Designing a minibinder for a PaaI family thioesterase

The target is a PaaI family thioesterase from Actinomycetes.

Target sequence: MDDAPFDSVDPVARGRHYSWPALPDAAERSVHAGLEALRLIIDGERHLSPGAHTLGVRLSAAEVGAVTMTAEPAEWALNNGGTVHGGIVSGWVDTALGYATATVVEEGVGYSTLDLTVRYIRALRLERTPATIRAEVEHAGRSTCVVQVRVTDTDGRTCASASGVMMLFRP

Starting binder sequence: SFEAGMTKEERKAYEEQVMEDQLVHIDDMQEAYVELLKEAGASDEQLKKLKKSLKASKQEVKEDRLAEIEAI

The two are predicted to dock like this:
Amino acid sequence: MDDAPFDSVDPVARGRHYSWPALPDAAERSVHAGLEALRLIIDGERHLSPGAHTLGVRLSAAEVGAVTMTAEPAEWALNNGGTVHGGIVSGWVDTALGYATATVVEEGVGYSTLDLTVRYIRALRLERTPATIRAEVEHAGRSTCVVQVRVTDTDGRTCASASGVMMLFRP
Amino acid sequence: SFEAGMTKEERKAYEEQVMEDQLVHIDDMQEAYVELLKEAGASDEQLKKLKKSLKASKQEVKEDRLAEIEAI
Repeated sequence: MDDAPFDSVDPVARGRHYSWPALPDAAERSVHAGLEALRLIIDGERHLSPGAHTLGVRLSAAEVGAVTMTAEPAEWALNNGGTVHGGIVSGWVDTALGYATATVVEEGVGYSTLDLTVRYIRALRLERTPATIRAEVEHAGRSTCVVQVRVTDTDGRTCASASGVMMLFRP
Repeated sequence: SFEAGMTKEERKAYEEQVMEDQLVHIDDMQEAYVELLKEAGASDEQLKKLKKSLKASKQEVKEDRLAEIEAI
């Protein structure tokens, strides 16, 4: 195949090559909470969960009670109207709920989403990405954590506003 | 419309059903977490303490929800 001198762009099928890290063993998964664990993710020393990785988010900042993520979707994430699919946006939101909760609980505390409400305010177009996802803890109780999330485009406009409740599992 | 016509009693009954469904989901999530810690090597004593803590947390969520429903 000597005649393909340029980039080997194949125009036929829409495809997305991706990979994801293996799910860590139970010992590692049982200690994933805590602000220090998030710093390892930000520094590239620990992987995102496979689901978060698949959805194309990065964790860019974490502090007590808040996290910032970015998301860089592409054509694979679009609905038929040509904007980012609301389900993809809600996946980013759910990921951010978990990370924000991790900033306010101890290392051994588990958590899972109990509920999530997303309000879609403005369509997110690819030209206005990466999107920023900011999650802030509103209330951290013994059994639940309430988190607020906002998704903004590169012009700073709010594309989605959300709230969720995380159930906490304290050993 | 349907939501506009609900009585207080109908709203309370609806929210109680939502709470009951949520408590089932909490049970499922707690079971998955217990299995995770068992797989991670938690001792029988650690699992006993965990289950007690999880039961208390589920009860707290239920009581908070019942108080919200009563306020309707």

All structures and changes in binding described here are computed predictions, not laboratory measurements.

The first design makes two substitutions in the binder, Q22Y and S57L, and predicted binding is weaker than for the starting sequence, our initial baseline. In the binder's first helix, Gln22 rests against the target's Leu114. Tyrosine keeps that contact and adds a hydrogen bond to the target's Asp115. In the second helix, Ser57 hydrogen-bonds to the target's Ser143. Leucine has no polar group to do this, and instead spreads over the target's Arg142, Ser143, Phe169 and Arg170. Giving up a hydrogen bond to put a hydrocarbon beside polar loop residues may be the cost, but the two effects cannot be separated. Neither substitution is kept.

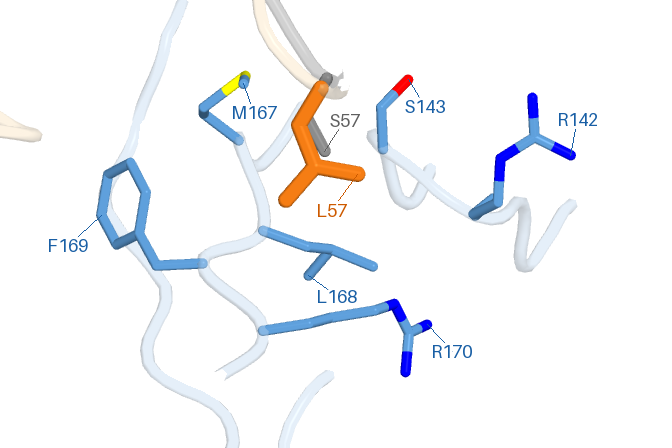
S57L beside the target's Arg142, Ser143, Phe169 and Arg170, with the old side chain in gray, the new one in orange and target residues in blue. Dashes in these pictures mark polar contacts in a single prediction; the description keeps to bonds found in a majority of the models.

Next come A40V and L54D, which together are expected to hurt. Ala40, in the first helix, lies against Ala26 in a helix of the target, and valine reaches the target's Ser30 as well. Leu54, in the second helix, sits on the target's Phe169, whereas aspartate only grazes that ring and the neighboring Arg170. Elsewhere, the binder's Leu36, Leu37 and Leu50 pick up contacts with the target's Ser30, Pro171 and Phe169, respectively. A short, charged side chain is a poor cover for an aromatic ring, so L54D is a plausible cause, though A40V may contribute. The baseline stands.

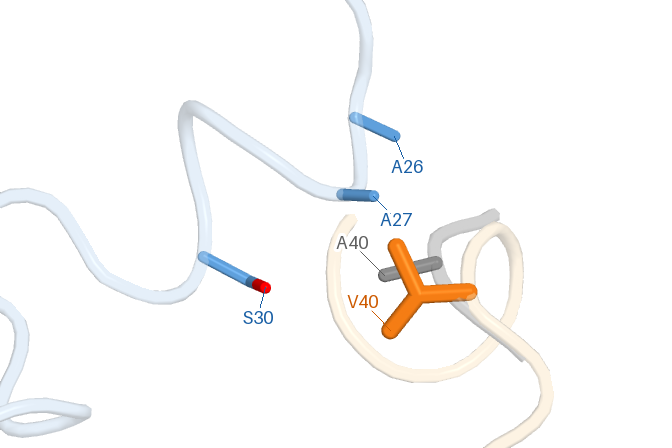
A40V near the target's Ala26, Ala27 and Ser30.

The substitution Y33Q is predicted to be harmless, leaving the design about level with the baseline. Tyr33, in the first helix, hydrogen-bonds to the backbone of the target's Gly108 and Gly110 and lies against Gly110 and Phe169. Glutamine retains only the contact with Phe169. That so little changes suggests the tyrosine's hydrogen bonds are dispensable here. A polar group at an interface gives up bonds to water in order to make new ones, so the net benefit can be small. With nothing gained, Tyr33 stays.

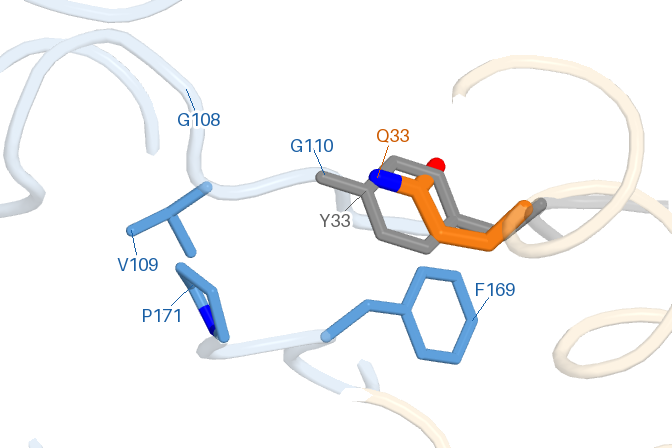
Y33Q next to the target's Gly108, Gly110 and Phe169.

Combining Y33F with L50K is predicted to be very harmful. Phenylalanine lacks the hydroxyl with which Tyr33 reaches the target's Gly108 and Gly110, and lysine puts a charge where Leu50, in the second helix, meets the target's Pro171. The model cannot place this binder with confidence, so the new contacts are unknown. It is tempting to blame the missing hydroxyl, but Y33Q loses the same hydrogen bonds at no evident cost. The lysine or the combination could be responsible, and both substitutions are dropped.

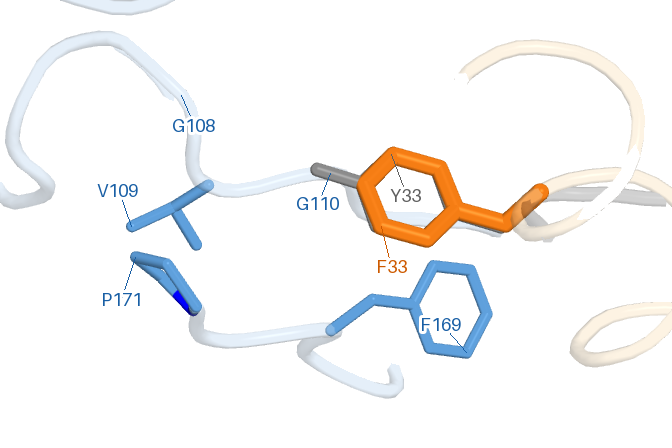
Y33F with the target's Gly108, Gly110, Phe169 and Pro171.

With L54F alone, predicted binding is weaker. Leucine and phenylalanine both contact the target's Phe169, and the larger residue finds no new partner. The contacts do not explain the loss, although a flat, rigid ring may fit this space less well than leucine does. Being hydrophobic is apparently not enough at this position, and Leu54 is retained.

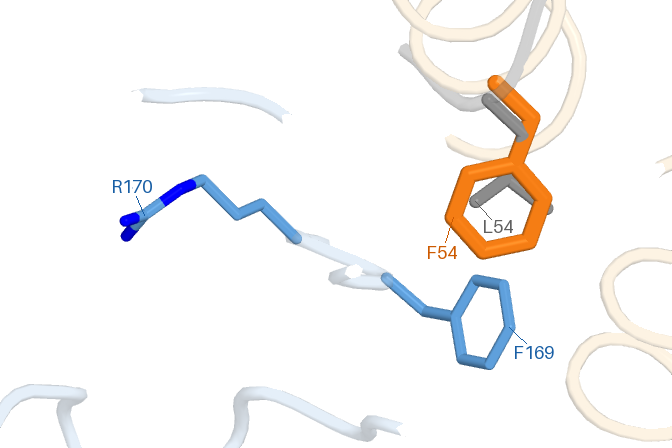
L54F beside the target's Phe169 and Arg170.

The following design, S57N, is expected to hurt. The binder's Ser57 both touches and hydrogen-bonds to the target's Ser143. Asparagine can also form hydrogen bonds, but it is larger and holds its polar atoms farther from the backbone. Its placement in this model is too uncertain to say what it touches. Since the design with leucine here also falls behind, a small side chain may suit the site best. The serine remains.

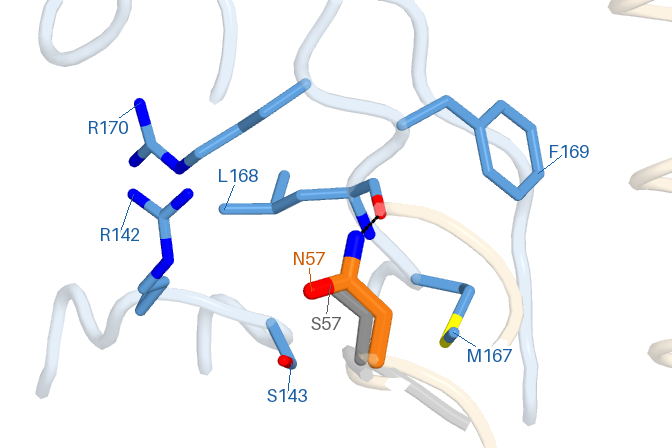
S57N among the target's Arg142, Ser143, Phe169 and Arg170.

H25R, in the first helix, is predicted to be helpful. His25 hardly reaches Thr113 and Leu114, which lie in a strand of the target. Arginine is longer and more flexible, and it forms a hydrogen bond to the backbone of Thr113. The binder's Met29 also gains a contact with the target's Leu114. An exposed backbone carbonyl is a natural acceptor for arginine, so the likely explanation is that a nearly idle position now helps hold the helix against the strand. This design becomes the baseline.

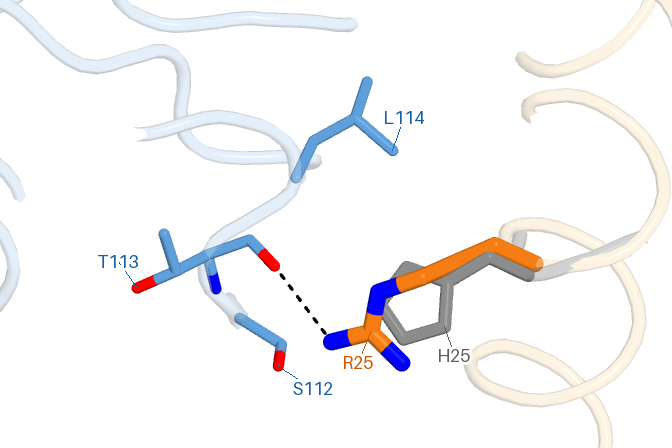
H25R alongside the target's Ser112, Thr113 and Leu114.

On this new baseline, A40L makes predicted binding much weaker. Alanine touches only the target's Ala26, while leucine touches Ala27 too. Meanwhile, the binder's Leu36 loses its contact with the target's Arg29. A reasonable inference is that the binder and target helices approach closely here and that extra bulk disturbs their fit. The earlier design containing A40V is consistent with this reading, though it cannot confirm it. Ala40 is kept.

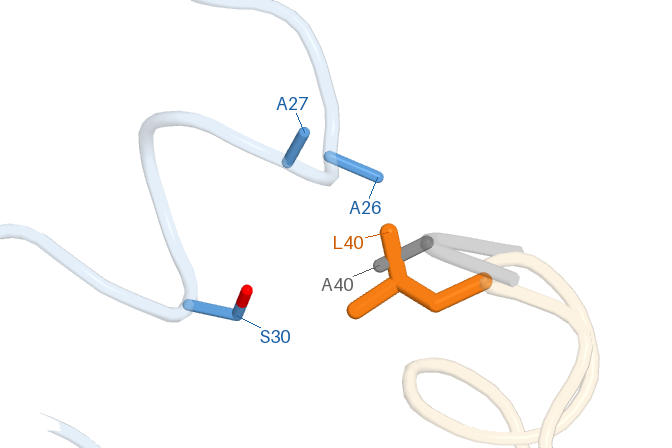
A40L facing the target's Ala26, Ala27 and Ser30.

Introducing L50Y in the second helix is predicted to be harmful. In the current baseline, Leu50 only brushes the target's Arg170 and Pro171, and tyrosine makes fuller contact with the proline. The binder also gains a contact from Leu36 to the target's Ser30 and a salt bridge from Glu39 to the target's Arg29. Aromatic rings often stack well on proline, and nothing in these contacts accounts for the result. A longer list of interactions need not mean a better design. The baseline is unchanged.

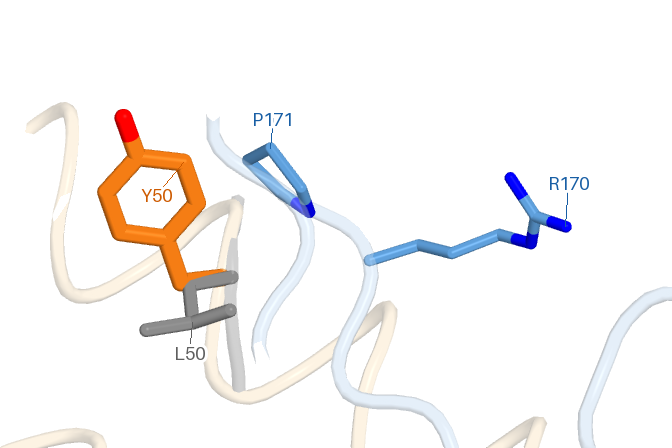
L50Y near the target's Arg170 and Pro171.

Back in the first helix, Q22M is expected to help. Glutamine and methionine both lie against the target's Leu114, so the partner stays the same while the chemistry changes. Methionine offers similar reach with a nonpolar end, which probably suits a leucine better than an amide does. Its flexibility may also matter, although the earlier tyrosine is hard to judge because it comes paired with S57L. Farther away, the binder's Leu50 settles onto the target's Pro171, and its Glu39 loses touch with the target's Ala26. Met22 joins Arg25 in the baseline.

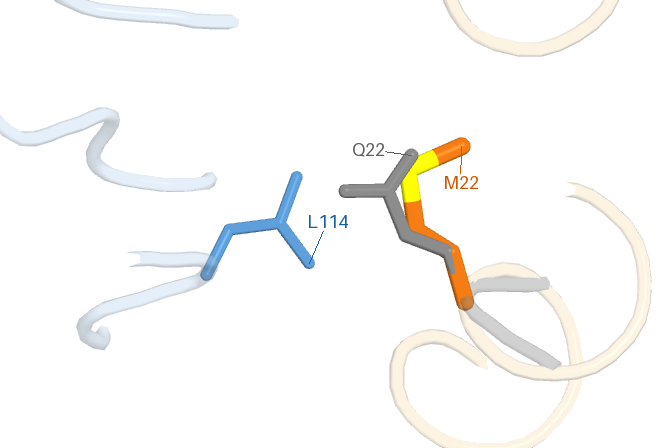
Q22M against the target's Leu114.

Predicted binding is weaker with M29Q. The binder's Met29, in the first helix, spans Ser112, Leu114 and Phe169 on the target's strands. Glutamine still touches Ser112 and Phe169, and it adds hydrogen bonds to Ser112 and the backbone of Thr113. However, it no longer contacts Leu114, and the binder's Leu50 slips off the target's Pro171. This is the reverse of the exchange at position 22, and it points the same way: nonpolar contact around Leu114 seems to be worth more than the added hydrogen bonds. Methionine stays.

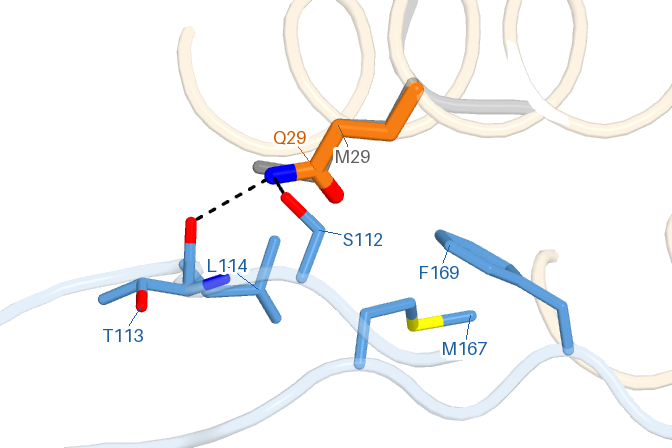
M29Q over the target's Ser112, Thr113, Leu114 and Phe169.

In the second helix, V61Y is expected to hurt. Valine sits on the target's Met167, whereas tyrosine contacts the target's Leu114 instead. The hydrogen bond to the target's Ser143 shifts from the side chain of the binder's Ser57 to its backbone, and the binder's Tyr33 gains one to the backbone of the target's Gly110. The large ring probably cannot occupy the space that valine fills, so it gives up Met167 and unsettles the neighboring contacts. The substitution is discarded.

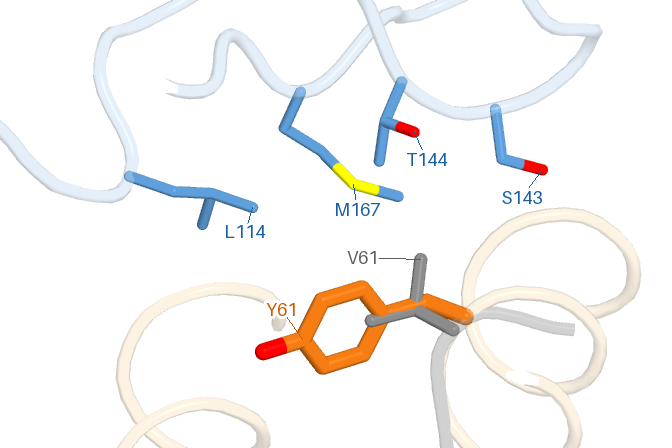
V61Y with the target's Leu114, Ser143 and Met167.

S57N now returns, on the baseline carrying Met22 and Arg25, and it is predicted to be harmful. This time the model shows asparagine hydrogen-bonding to the target's Ser143, just as serine does. The contacts therefore offer no clear cause. Still, every design with a larger residue at position 57 has fallen behind its baseline, which suggests that size or bond geometry matters beside this target loop. Ser57 is again retained.

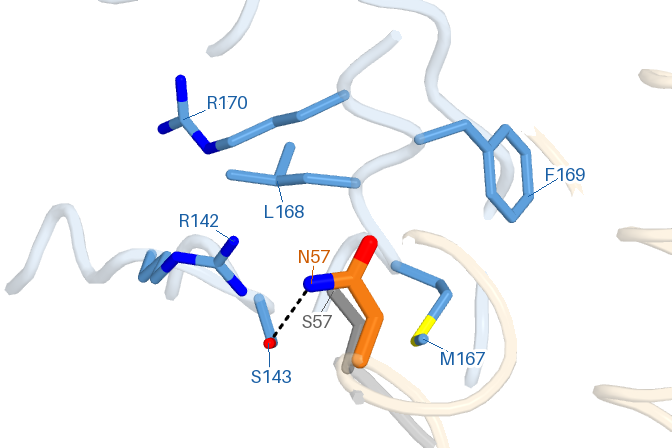
S57N beside the target's Ser143, with Arg142, Phe169 and Arg170 nearby.

The pair R25L and Q30V, both in the first helix, gives weaker predicted binding. In this baseline, Arg25 hydrogen-bonds to the backbone of the target's Leu114. Leucine cannot do so and, like the original histidine, scarcely meets the target's Thr113 and Leu114. Valine at binder position 30 largely loses the contact that glutamine makes with the target's Phe169. New hydrogen bonds from the binder's Tyr33 to the target's Gly110 backbone, and from its Ser53 to the target's Arg142, do not make up the difference. The result agrees with a useful role for Arg25, but valine, which is also a poorer helix former, may share the blame. Neither change is carried forward.

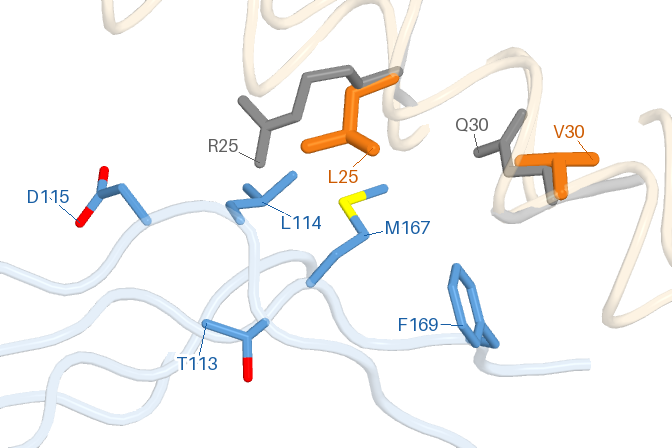
R25L and Q30V near the target's Thr113, Leu114 and Phe169.

Together, L36F and S53N are predicted to be helpful. Leu36, in the first helix, contacts the target's Ala26 and Arg29, and phenylalanine extends this coverage to the target's Ser30. Ser53, in the second helix, hydrogen-bonds to the backbone of the target's Arg170, and asparagine bonds to the backbone of both Arg170 and Pro171. The surroundings adjust as well. The binder's Tyr33 trades its hydrogen bond to the target's Gly108 for one to His32, and its Glu39 regains the target's Ala26, while its Gln30 and Leu50 lose contact with the target's Phe169 and Pro171, respectively. A broader ring on the target helix and an amide along the target loop are both plausible benefits, and neither can be credited alone. Both enter the baseline.

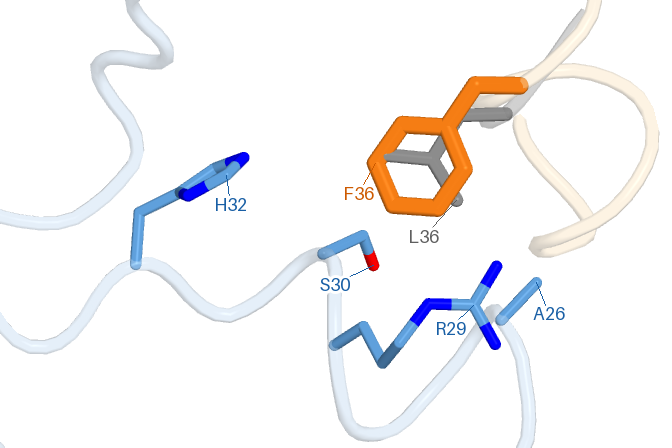
L36F beside the target's Ala26, Arg29, Ser30 and His32.

That last design is the best overall. It carries Q22M, H25R, L36F and S53N, its interface is modelled with confidence, and its predicted binding is much stronger than that of the starting binder.

Final binder sequence: SFEAGMTKEERKAYEEQVMEDMLVRIDDMQEAYVEFLKEAGASDEQLKKLKKNLKASKQEVKEDRLAEIEAI

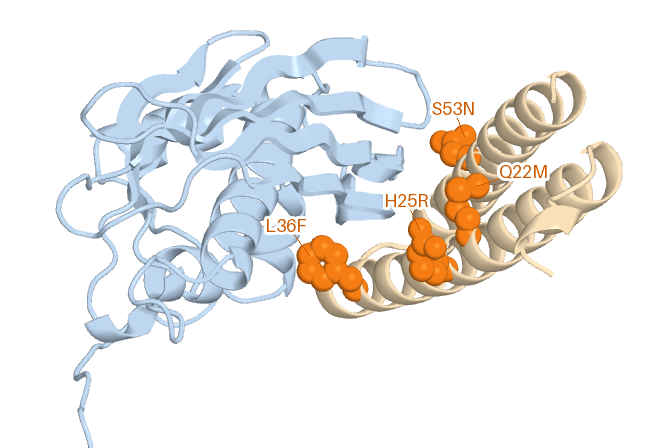
The final complex, with the target in pale blue, the binder in pale orange and the side chains that differ from the start as orange spheres.

The predictions favor a binder that covers the target's Leu114, Met167 and Phe169 with nonpolar side chains of moderate size. Binder residues Met22, Ile26, Met29, Leu54 and Val61 do this work, although Ile26 is never varied. Tyr33 also lies on Phe169, but glutamine serves about as well there. Against the target helix bearing Ala26, the favored arrangement is a small alanine at binder position 40 and phenylalanine at 36, the latter supported only in combination with Asn53.

Around this patch, the predictions favor polar side chains of suitable reach: the binder's Ser57 and Glu60 at the target's Ser143, and its Asn53 along the backbone of the target's Arg170 and Pro171. Arginine is preferred at binder position 25, though its hydrogen bond to the target's strand is not evident in the final model. The changes to avoid are extra bulk at binder positions 40 and 57, large aromatic rings at 50, 54 and 61, and a polar replacement for Met29, even one that adds hydrogen bonds.